# An antibody Fv against the helix and strand edge of an OmpA-like domain

This site asks a binder to handle oily and charged surfaces side by side. A helix lies next to a β-strand, with leucine, isoleucine and valine side chains between them and acidic residues along both flanks. The binder has to cover the nonpolar part while leaving the carboxylates and exposed backbone with either water or a hydrogen-bonding partner.

The target is an OmpA-like domain-containing protein from Gammaproteobacteria. All structures and binding outcomes here are computer predictions, and none is a measurement.

Target sequence: MGEYVLTPDADHQLDEIASTLVDEINNGAKSIIISGHTDIQSFVGVPPAESNQRNWELSQKRATSVAKALSKRGIPITRMITTGYGYSQPVAYGHSEVAWAKNRRVEIEVE

Starting Fv, heavy and light variable domains: VH: EVQLVESGGGLMRPGGSLKLSCAASGFRLSLRRMSWVRQTPEKRLEWVAYIGLFPSNKYYADTEKGRFTISRDNAKNTLYLQLSSLKIEDTAMYYCVRRPRPLKGNYYWGQGTSVTVSS VL: DIKMTQSPSSMYASLGERVTFTCKASQDVGGSLSWFQQRPGKSPKTLIYRTSNLADGVPSRFSGSGSGQDYSLTISSLEYEDMGVYFCLQNSYAPRTFGGGTKLELK

Modelled complex:
Amino acid sequence: MGEYVLTPDADHQLDEIASTLVDEINNGAKSIIISGHTDIQSFVGVPPAESNQRNWELSQKRATSVAKALSKRGIPITRMITTGYGYSQPVAYGHSEVAWAKNRRVEIEVE
Amino acid sequence: EVQLVESGGGLMRPGGSLKLSCAASGFRLSLRRMSWVRQTPEKRLEWVAYIGLFPSNKYYADTEKGRFTISRDNAKNTLYLQLSSLKIEDTAMYYCVRRPRPLKGNYYWGQGTSVTVSS
Amino acid sequence: DIKMTQSPSSMYASLGERVTFTCKASQDVGGSLSWFQQRPGKSPKTLIYRTSNLADGVPSRFSGSGSGQDYSLTISSLEYEDMGVYFCLQNSYAPRTFGGGTKLELK
Repeated sequence: MGEYVLTPDADHQLDEIASTLVDEINNGAKSIIISGHTDIQSFVGVPPAESNQRNWELSQKRATSVAKALSKRGIPITRMITTGYGYSQPVAYGHSEVAWAKNRRVEIEVE
Repeated sequence: EVQLVESGGGLMRPGGSLKLSCAASGFRLSLRRMSWVRQTPEKRLEWVAYIGLFPSNKYYADTEKGRFTISRDNAKNTLYLQLSSLKIEDTAMYYCVRRPRPLKGNYYWGQGTSVTVSS
Repeated sequence: DIKMTQSPSSMYASLGERVTFTCKASQDVGGSLSWFQQRPGKSPKTLIYRTSNLADGVPSRFSGSGSGQDYSLTISSLEYEDMGVYFCLQNSYAPRTFGGGTKLELK
């Protein structure tokens, strides 16, 4: 199986979000924007530019995984836009796991 | 029409707790990124708290140091800010704020609720 | 945190005058800068977003410009209802930070 398997907590949150998003699409919402983010940690043994690129790719994969999970819950792929930001948009600073965990996230917006 | 109405402010002693409410109408609160912003007596605007569409996406200004909790009740279309261990520095007008949609720029602000912390 | 420095801190101007406020960021904010007006006794209201876009319902006498670290708000012809405090906000980096404000008073 190549499918993403969600934890029960993530699955519950996605069920609630998807239900609300389906209603909003039926009421005329235009698009759903899914943004992925990473923490500021560099990949060991790689140049800074390559580390930035790998973080961007990871952030895009996070956004795509959420989009795929929403698609399975009835959200049309044509209404979803995925975007990766790498670590360019932190919500927490510092060299701690608490800060890094907050930055490893996905955000959803409705147009 | 978008409306945000804050309530629950008051006069408190240091160390006290207070729960602010923000009743939203004209939109589904669960579909918007929401924040609390406060305005100090010196008129400075300070971001306090944020909640995204995922309930687990909650973030706070470093100055609150774990004393505040943002939450929402989607069924009541109401946003909350729990203030704990209040300090004199928390004296401010607290605004409930809806952040802009991706392609627009308008923030929607309530009228605010006043919190005064004094000995 | 990105510091937003507004100049001047206050000013007096006459009806019909052209006025300009400035806002300087401590680093490049990539044009993700909004301007707010707070009339006396009211909550803030969005005027400009992403440097130069006029928010819905805002009169065309307001305009914004700038890039990088340096941004301005201009009122082409001051009107009585323009009294209040003007704030800038950078929305490029968390935490989102406000400038200290510019108070505009009529002569």

Numbering runs sequentially along each chain and follows no antibody scheme. Binder residues are marked heavy or light, and all others belong to the target.

At the start, heavy CDR-H1 lies against the helix at Thr20, Asp23 and Glu24. CDR-H2 reaches between the helix and the strand that runs from Arg105 to Glu111, and CDR-H3 covers the end of that strand. Light CDR-L3 meets a loop at Tyr93. Each trial is compared with the reference, the best design so far, which is initially the starting Fv.

## CDR-H2 between helix and strand

Trial 1 is heavy L53K, at a leucine that rests against Ile108. Predicted affinity is far lower, and the edit is dropped. The variant has no reliable docked structure, so its contacts cannot be read. Although glutamates lie nearby, the likely problem is that a charged amine loses its water when placed against a nonpolar side chain.

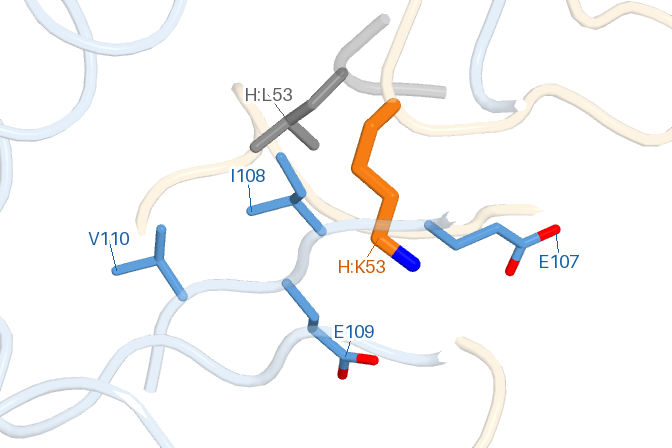
Heavy L53K beside Glu107, Ile108, Glu109 and Val110, with the old side chain in gray, the new one in orange and target residues in blue. Dashes in these pictures mark polar contacts in a single prediction; the text follows the consensus of the predictions, so the two can differ.

Trial 2, heavy F54L, replaces an aromatic ring that touches Gln13, Leu14, Ile17, Val106 and Ile108. The variant has higher predicted affinity and becomes the reference. The leucine reaches only Ile17 and Ile108. Elsewhere, heavy Arg28 gains a salt bridge to Glu24, heavy Leu53 meets Glu109, and heavy Asn57 loses its hydrogen bond to Glu107. A smaller, more flexible hydrophobe may let the loop settle more comfortably, even though it touches less.

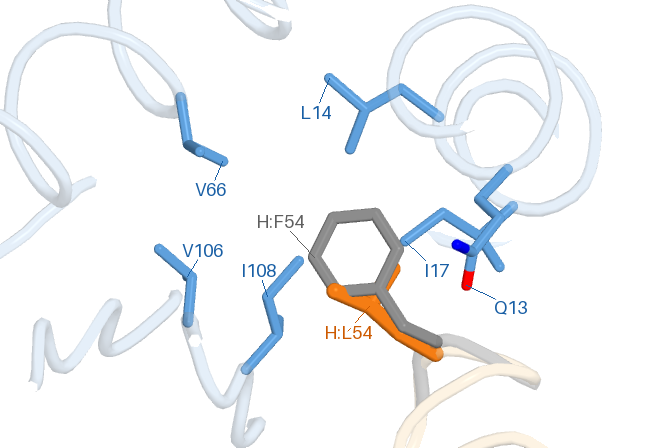
Heavy F54L among Gln13, Leu14, Ile17, Val106 and Ile108.

Trial 3, heavy L54T, changes that same leucine, now lying against Ile17 and Ile108. Predicted affinity falls steeply, so leucine stays. No dependable pose emerges. Threonine is shorter and carries a hydroxyl, so it probably underfills the space while bringing a polar group into oily surroundings.

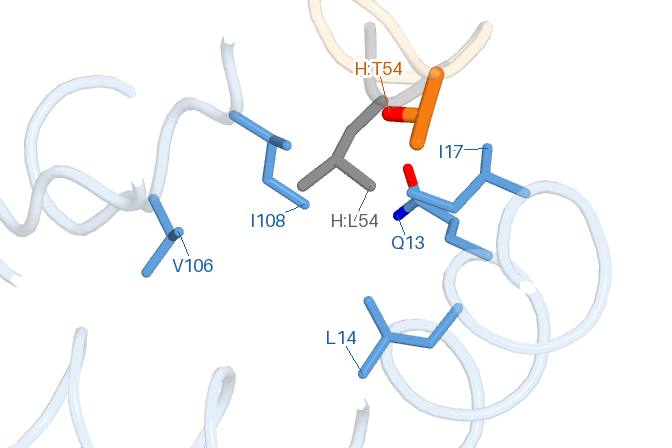
Heavy L54T laid onto the reference pose, near Gln13, Leu14, Ile17, Val106 and Ile108.

## The helix face and the end of the strand

Trial 4 is heavy S30Q, in CDR-H1, where the serine only grazes Thr20. Predicted affinity rises, and the glutamine is carried forward. It lies against Thr20 and hydrogen-bonds to it. Heavy Leu31 now reaches Ile17 and light Ala94 reaches Val91, while heavy Leu54 loses Ile17 and light Pro95 loses Tyr93. The longer side chain seems to span a gap that serine leaves open, delivering an amide to a polar spot on the helix.

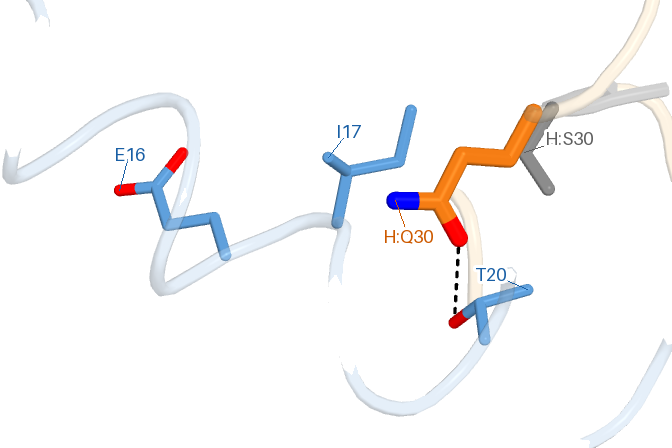
Heavy S30Q next to Glu16, Ile17 and Thr20.

Trial 5 combines heavy R101T with light S92N. The arginine forms a salt bridge with Glu111, and the serine has no lasting contact with the target. Together the edits give higher predicted affinity, and both enter the reference. Heavy Thr101 hydrogen-bonds to Glu111, and light Asn92 just brushes Gln89. Heavy Gln30 adds a hydrogen bond to the Glu16 backbone, while heavy Pro102 loses touch with Val110 and Glu111. An exposed salt bridge can be worth little once the cost of ordering a long side chain is paid, so a short hydrogen-bond donor may serve as well. Neither edit is tested alone, however, and the credit cannot be divided.

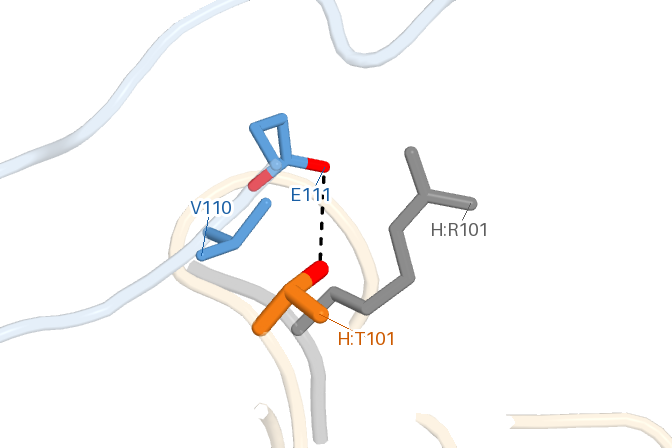
Heavy R101T near Val110 and Glu111.

## The light chain and the CDR-H3 tip

Trial 6 is light S32W/A94G. The serine, in CDR-L1, makes no persistent contact, while the alanine hydrogen-bonds through its backbone to the target's Tyr93. Predicted affinity is lower for the pair, and neither is kept. The tryptophan only skims Gln89, and the glycine makes a backbone-to-backbone hydrogen bond with Pro90 in place of the bond to Tyr93. A bulky ring with little to cover could be responsible, as could a more flexible loop.

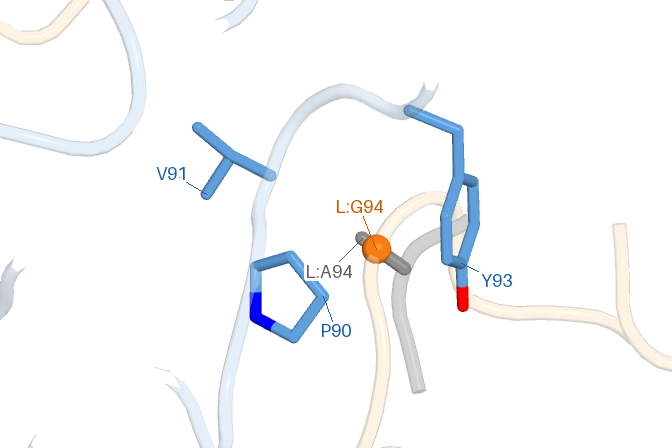
Light A94G beside the target's Pro90, Val91 and Tyr93.

In trial 7, heavy L103I alters a residue that leans on Glu111 and hydrogen-bonds to it through the backbone. Predicted affinity is essentially unchanged, and the reference keeps leucine. Isoleucine makes the same contacts. The hydrogen bond belongs to the main chain, which plausibly explains why moving a side-chain branch matters so little.

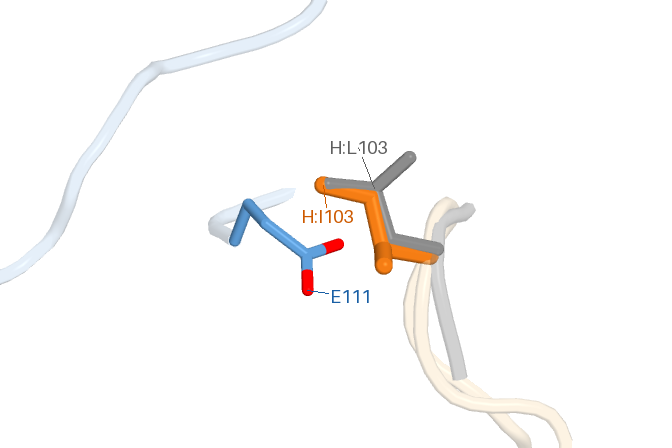
Heavy L103I next to Glu111.

Trial 8 pairs heavy P102K with light A94G. The proline sits against Ile33 and Glu109, and the alanine has its backbone bond to the target's Tyr93. The result is lower predicted affinity, and the reference stands.

The lysine keeps the proline's contacts and adds a salt bridge to Glu109 and a backbone hydrogen bond to Glu111. The glycine bonds to both Pro90 and Tyr93, heavy Thr101 leans on Glu111, and light Pro95 regains Tyr93. On the helix, heavy Gln30 loses its bond to Glu16 and heavy Leu31 loses Leu21. Removing a proline and adding a glycine both tend to loosen loops, a cost that may outweigh the new bonds.

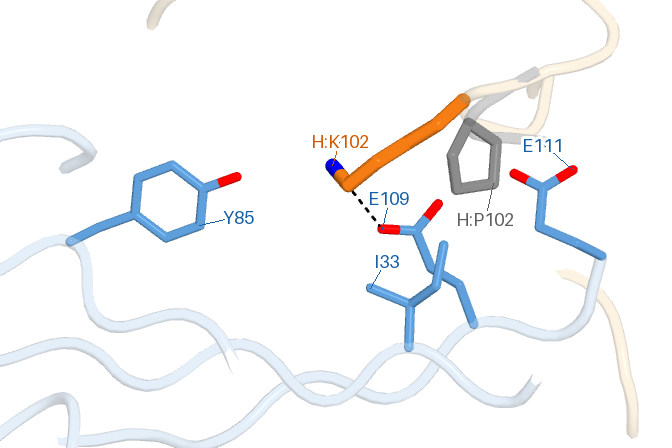
Heavy P102K with Ile33, Tyr85, Glu109 and Glu111.

Trial 9, light Y93F, removes the hydroxyl from a tyrosine in marginal contact with the target's own Tyr93. Predicted affinity stays about level, and the edit is not adopted. The phenylalanine has no sustained contact, which suggests that this side chain contributes little to the interface.

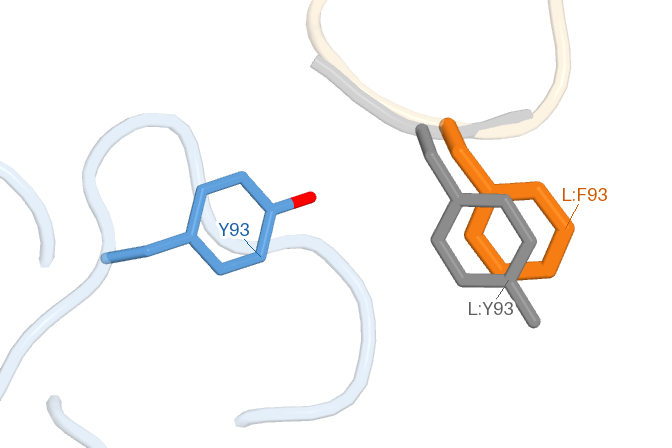
Light Y93F near the target's Tyr93.

Trial 10 takes light S32W alone, again replacing a serine with no regular partner on the target. Predicted affinity goes down, so serine remains. The tryptophan finds no regular partner either, and the contacts do not explain the loss. An indirect effect on neighbouring loops is possible. This edit could therefore account for trial 6 without any harm from light A94G.

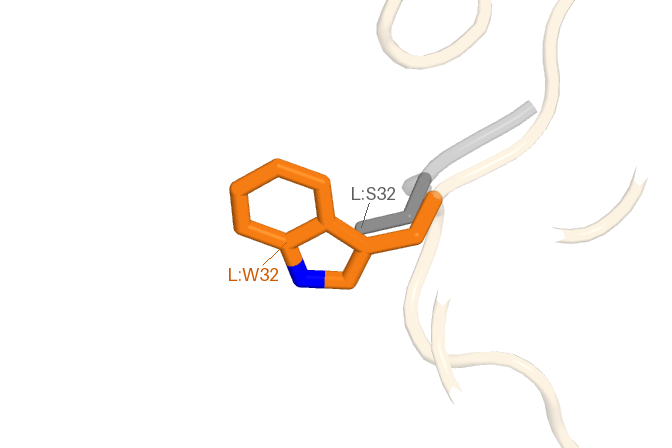
Light S32W, with no target residue close enough to be drawn.

## The heavy-chain loops along the helix and strand

Trial 11 is heavy L31V, at a leucine that spans Ile17, Thr20, Leu21, Glu24 and Val110. There is no appreciable change in predicted affinity, and leucine is retained. Valine holds Thr20, Glu24 and Val110 but falls short of Ile17 and Leu21, while heavy Tyr59 picks up Arg105. A smaller aliphatic group apparently covers enough of this patch.

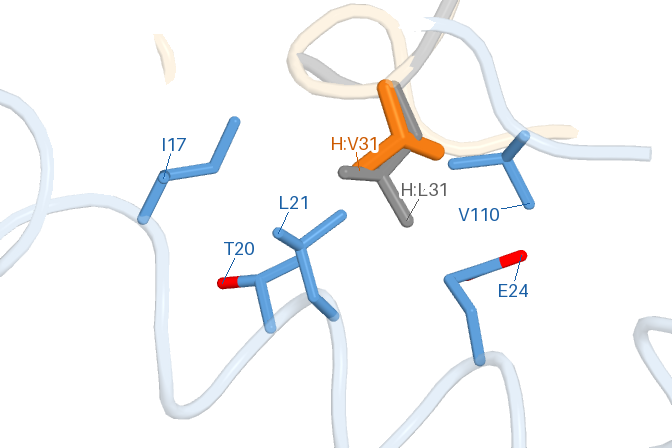
Heavy L31V among Ile17, Thr20, Leu21, Glu24 and Val110.

Trial 12 is heavy L53V/K104R. The leucine by now touches Ile17, Ile108 and Glu109, and the lysine has only a glancing contact with Glu111. Predicted affinity is about the same, so the reference is unchanged. Valine keeps Ile17 and Ile108, arginine remains at the fringe of Glu111, and light Asn92 gains a backbone hydrogen bond to Gln89. Set beside trial 1, this suggests that nonpolar character matters more than length at heavy position 53, though the paired edits could mask each other.

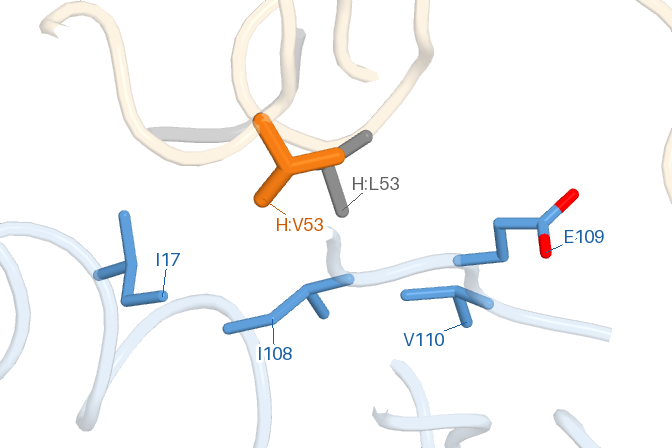
Heavy L53V beside Ile17, Ile108, Glu109 and Val110.

Trial 13, heavy P55Y, replaces a proline that rests on Gln13. Predicted affinity is much lower, and the edit is discarded. No trustworthy complex is obtained. The proline probably shapes the turn that presents heavy Leu53 and Leu54, and a tyrosine would both release that constraint and need much more room.

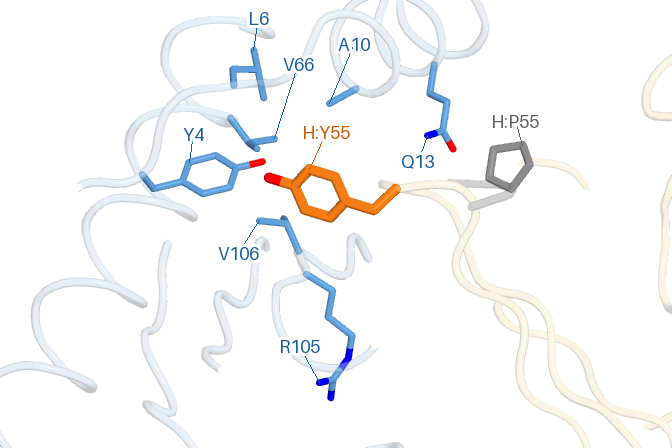
Heavy P55Y laid onto the reference pose, near Tyr4, Leu6, Ala10, Gln13, Arg105 and Val106.

Trial 14 joins heavy P102K and light S32W. The proline contacts Ile33 and Glu109, while the serine stays clear of the target. Predicted affinity comes out lower, and both edits are set aside. The lysine lies along Glu109 without a salt bridge and loses Ile33, and the tryptophan again has no stable contact. Since light S32W lowers predicted affinity by itself, the lysine cannot be assigned the blame, but it evidently does not make up the loss.

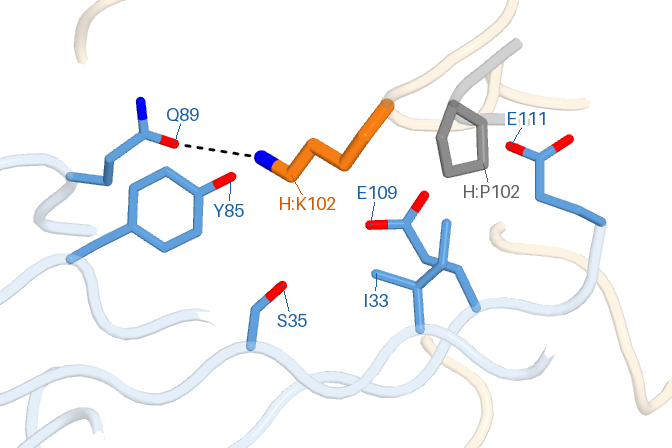
Heavy P102K with Ile33, Tyr85, Gln89, Glu109 and Glu111.

Trial 15 is heavy L54H, at a leucine that in the current reference touches Gln13 and Ile108. A large drop in predicted affinity follows, and leucine stays. The variant cannot be placed on the target with confidence. Histidine has enough bulk, but its ring nitrogens need hydrogen-bonding partners, which this largely nonpolar recess probably cannot supply.

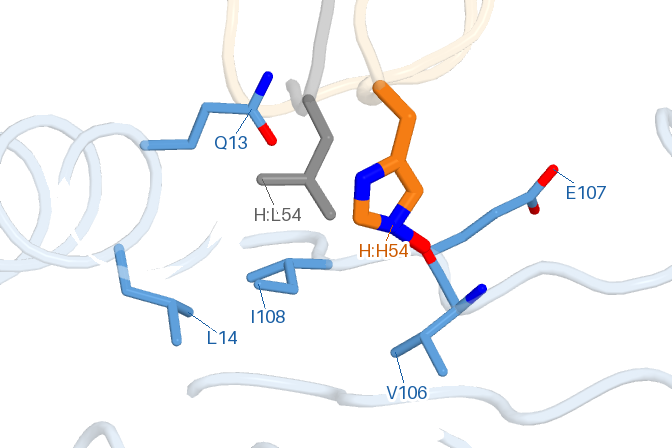
Heavy L54H among Gln13, Leu14, Val106, Glu107 and Ile108.

Trial 16, heavy L54F, puts the starting residue back in place of the leucine against Gln13 and Ile108. Predicted affinity is far lower, and the reversion is rejected. The ring does dock, touching Gln13, Leu14, Ile17 and Ile108, and heavy Thr101 gains contact with Glu111. But heavy Leu31 and Leu53 both lose Ile17, and heavy Gln30 loses its bond to the Glu16 backbone.

Phenylalanine seems to make its extra contacts at the expense of its neighbours. Taken together, the variants at this position point to a space that suits a medium-sized, wholly nonpolar side chain.

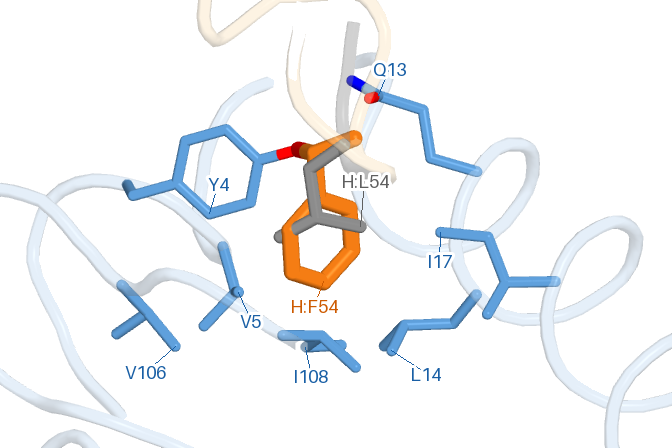
Heavy L54F among Gln13, Leu14, Ile17, Val106 and Ile108.

## The rim of the interface

Trial 17 combines heavy S56L with light A94L. The serine hydrogen-bonds to Gln13 through both side chain and backbone, and the alanine has its backbone bond to the target's Tyr93. Predicted affinity declines, and neither leucine is kept.

Both backbone bonds survive. Heavy Leu56 lies against Asp9 and Gln13, light Leu94 meets Pro90 and Val91, and light Asn92 gains a backbone bond to Gln89. Exchanging a hydroxyl's hydrogen bond for hydrocarbon beside an aspartate is a plausible cost, although the light-chain edit may also contribute.

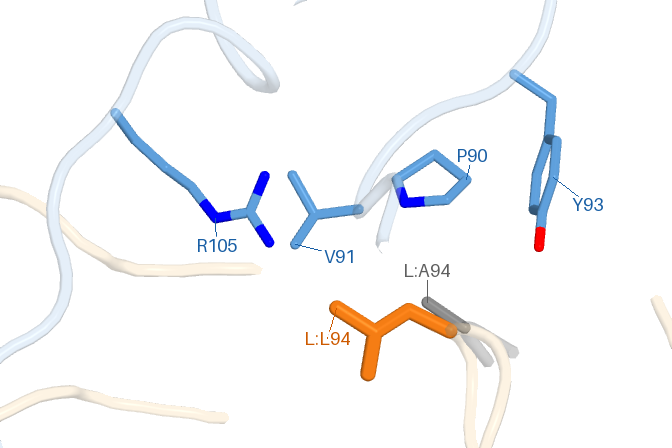
Light A94L beside the target's Pro90, Val91, Tyr93 and Arg105.

Trial 18 is heavy R28Y/T101D. The arginine lies on Thr20 and forms a salt bridge with Asp23, and the threonine hydrogen-bonds to Glu111. Predicted affinity is sharply lower, and the reference holds. There is no credible pose to inspect. One edit removes a positive charge facing the acidic helix and the other sets a carboxylate beside Glu111, so either or both could spoil the charge match.

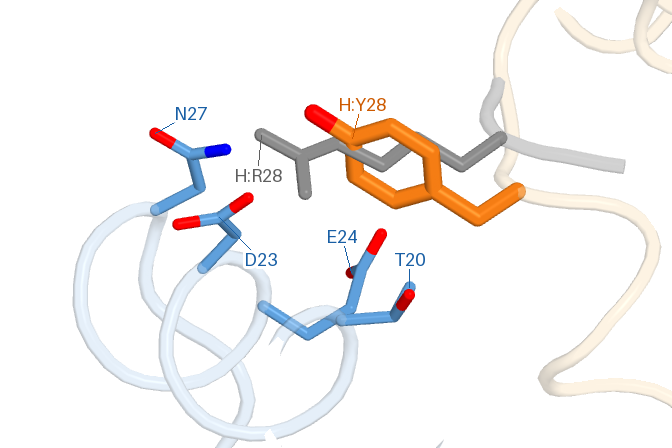
Heavy R28Y near Thr20, Asp23, Glu24 and Asn27.

## The whole interface

The best design overall is the reference established in trial 5, carrying heavy S30Q/F54L/R101T and light S92N. Its predicted affinity is far higher than that of the starting Fv, and its interface is modelled with confidence.

Final Fv: VH: EVQLVESGGGLMRPGGSLKLSCAASGFRLQLRRMSWVRQTPEKRLEWVAYIGLLPSNKYYADTEKGRFTISRDNAKNTLYLQLSSLKIEDTAMYYCVRRPTPLKGNYYWGQGTSVTVSS VL: DIKMTQSPSSMYASLGERVTFTCKASQDVGGSLSWFQQRPGKSPKTLIYRTSNLADGVPSRFSGSGSGQDYSLTISSLEYEDMGVYFCLQNNYAPRTFGGGTKLELK

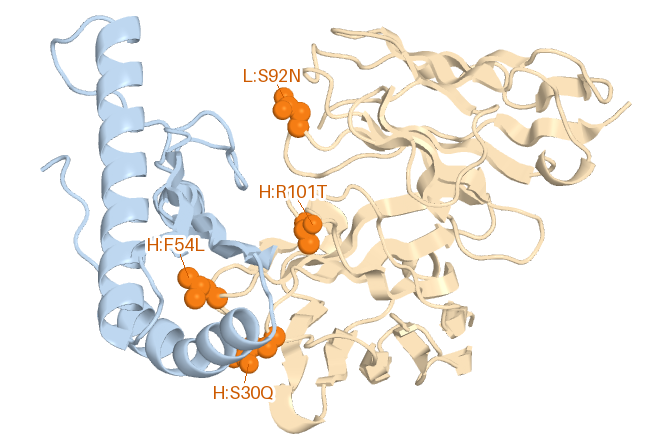
The final complex, with the target in pale blue, the binder in pale orange and the side chains that differ from the start as orange spheres.

The predictions favor a binder whose heavy chain covers Ile17 and Ile108 with aliphatic side chains. Heavy position 54 is demanding, with leucine preferred to phenylalanine, threonine and histidine. Heavy positions 31 and 53 appear to accept leucine or valine, and heavy Pro55 is best left in place.

Around that core, they favor polar groups that can reach a partner. Heavy Gln30 bonds to Thr20 and the Glu16 backbone, heavy Ser56 to Gln13, heavy Tyr50 to Glu107, and heavy Thr101 to Glu111. Heavy Arg28 and Arg33 pair with Asp23 and Glu109, while heavy Asn57 and Arg32 engage the strand's backbone at Val106 and Val110. Heavy Leu103 and light Ala94 hydrogen-bond through their own main chains. Several of these contacts are never tested singly, so their individual worth is uncertain.

The predictions disfavor charged or polar groups in the nonpolar core, aromatic bulk at heavy positions 54 and 55, and tryptophan at light position 32. More tentatively, they argue against making the binder more negative opposite the acidic flanks. Added contacts alone are a poor guide here, and the favored side chains are those that fit while leaving their neighbours seated on the target.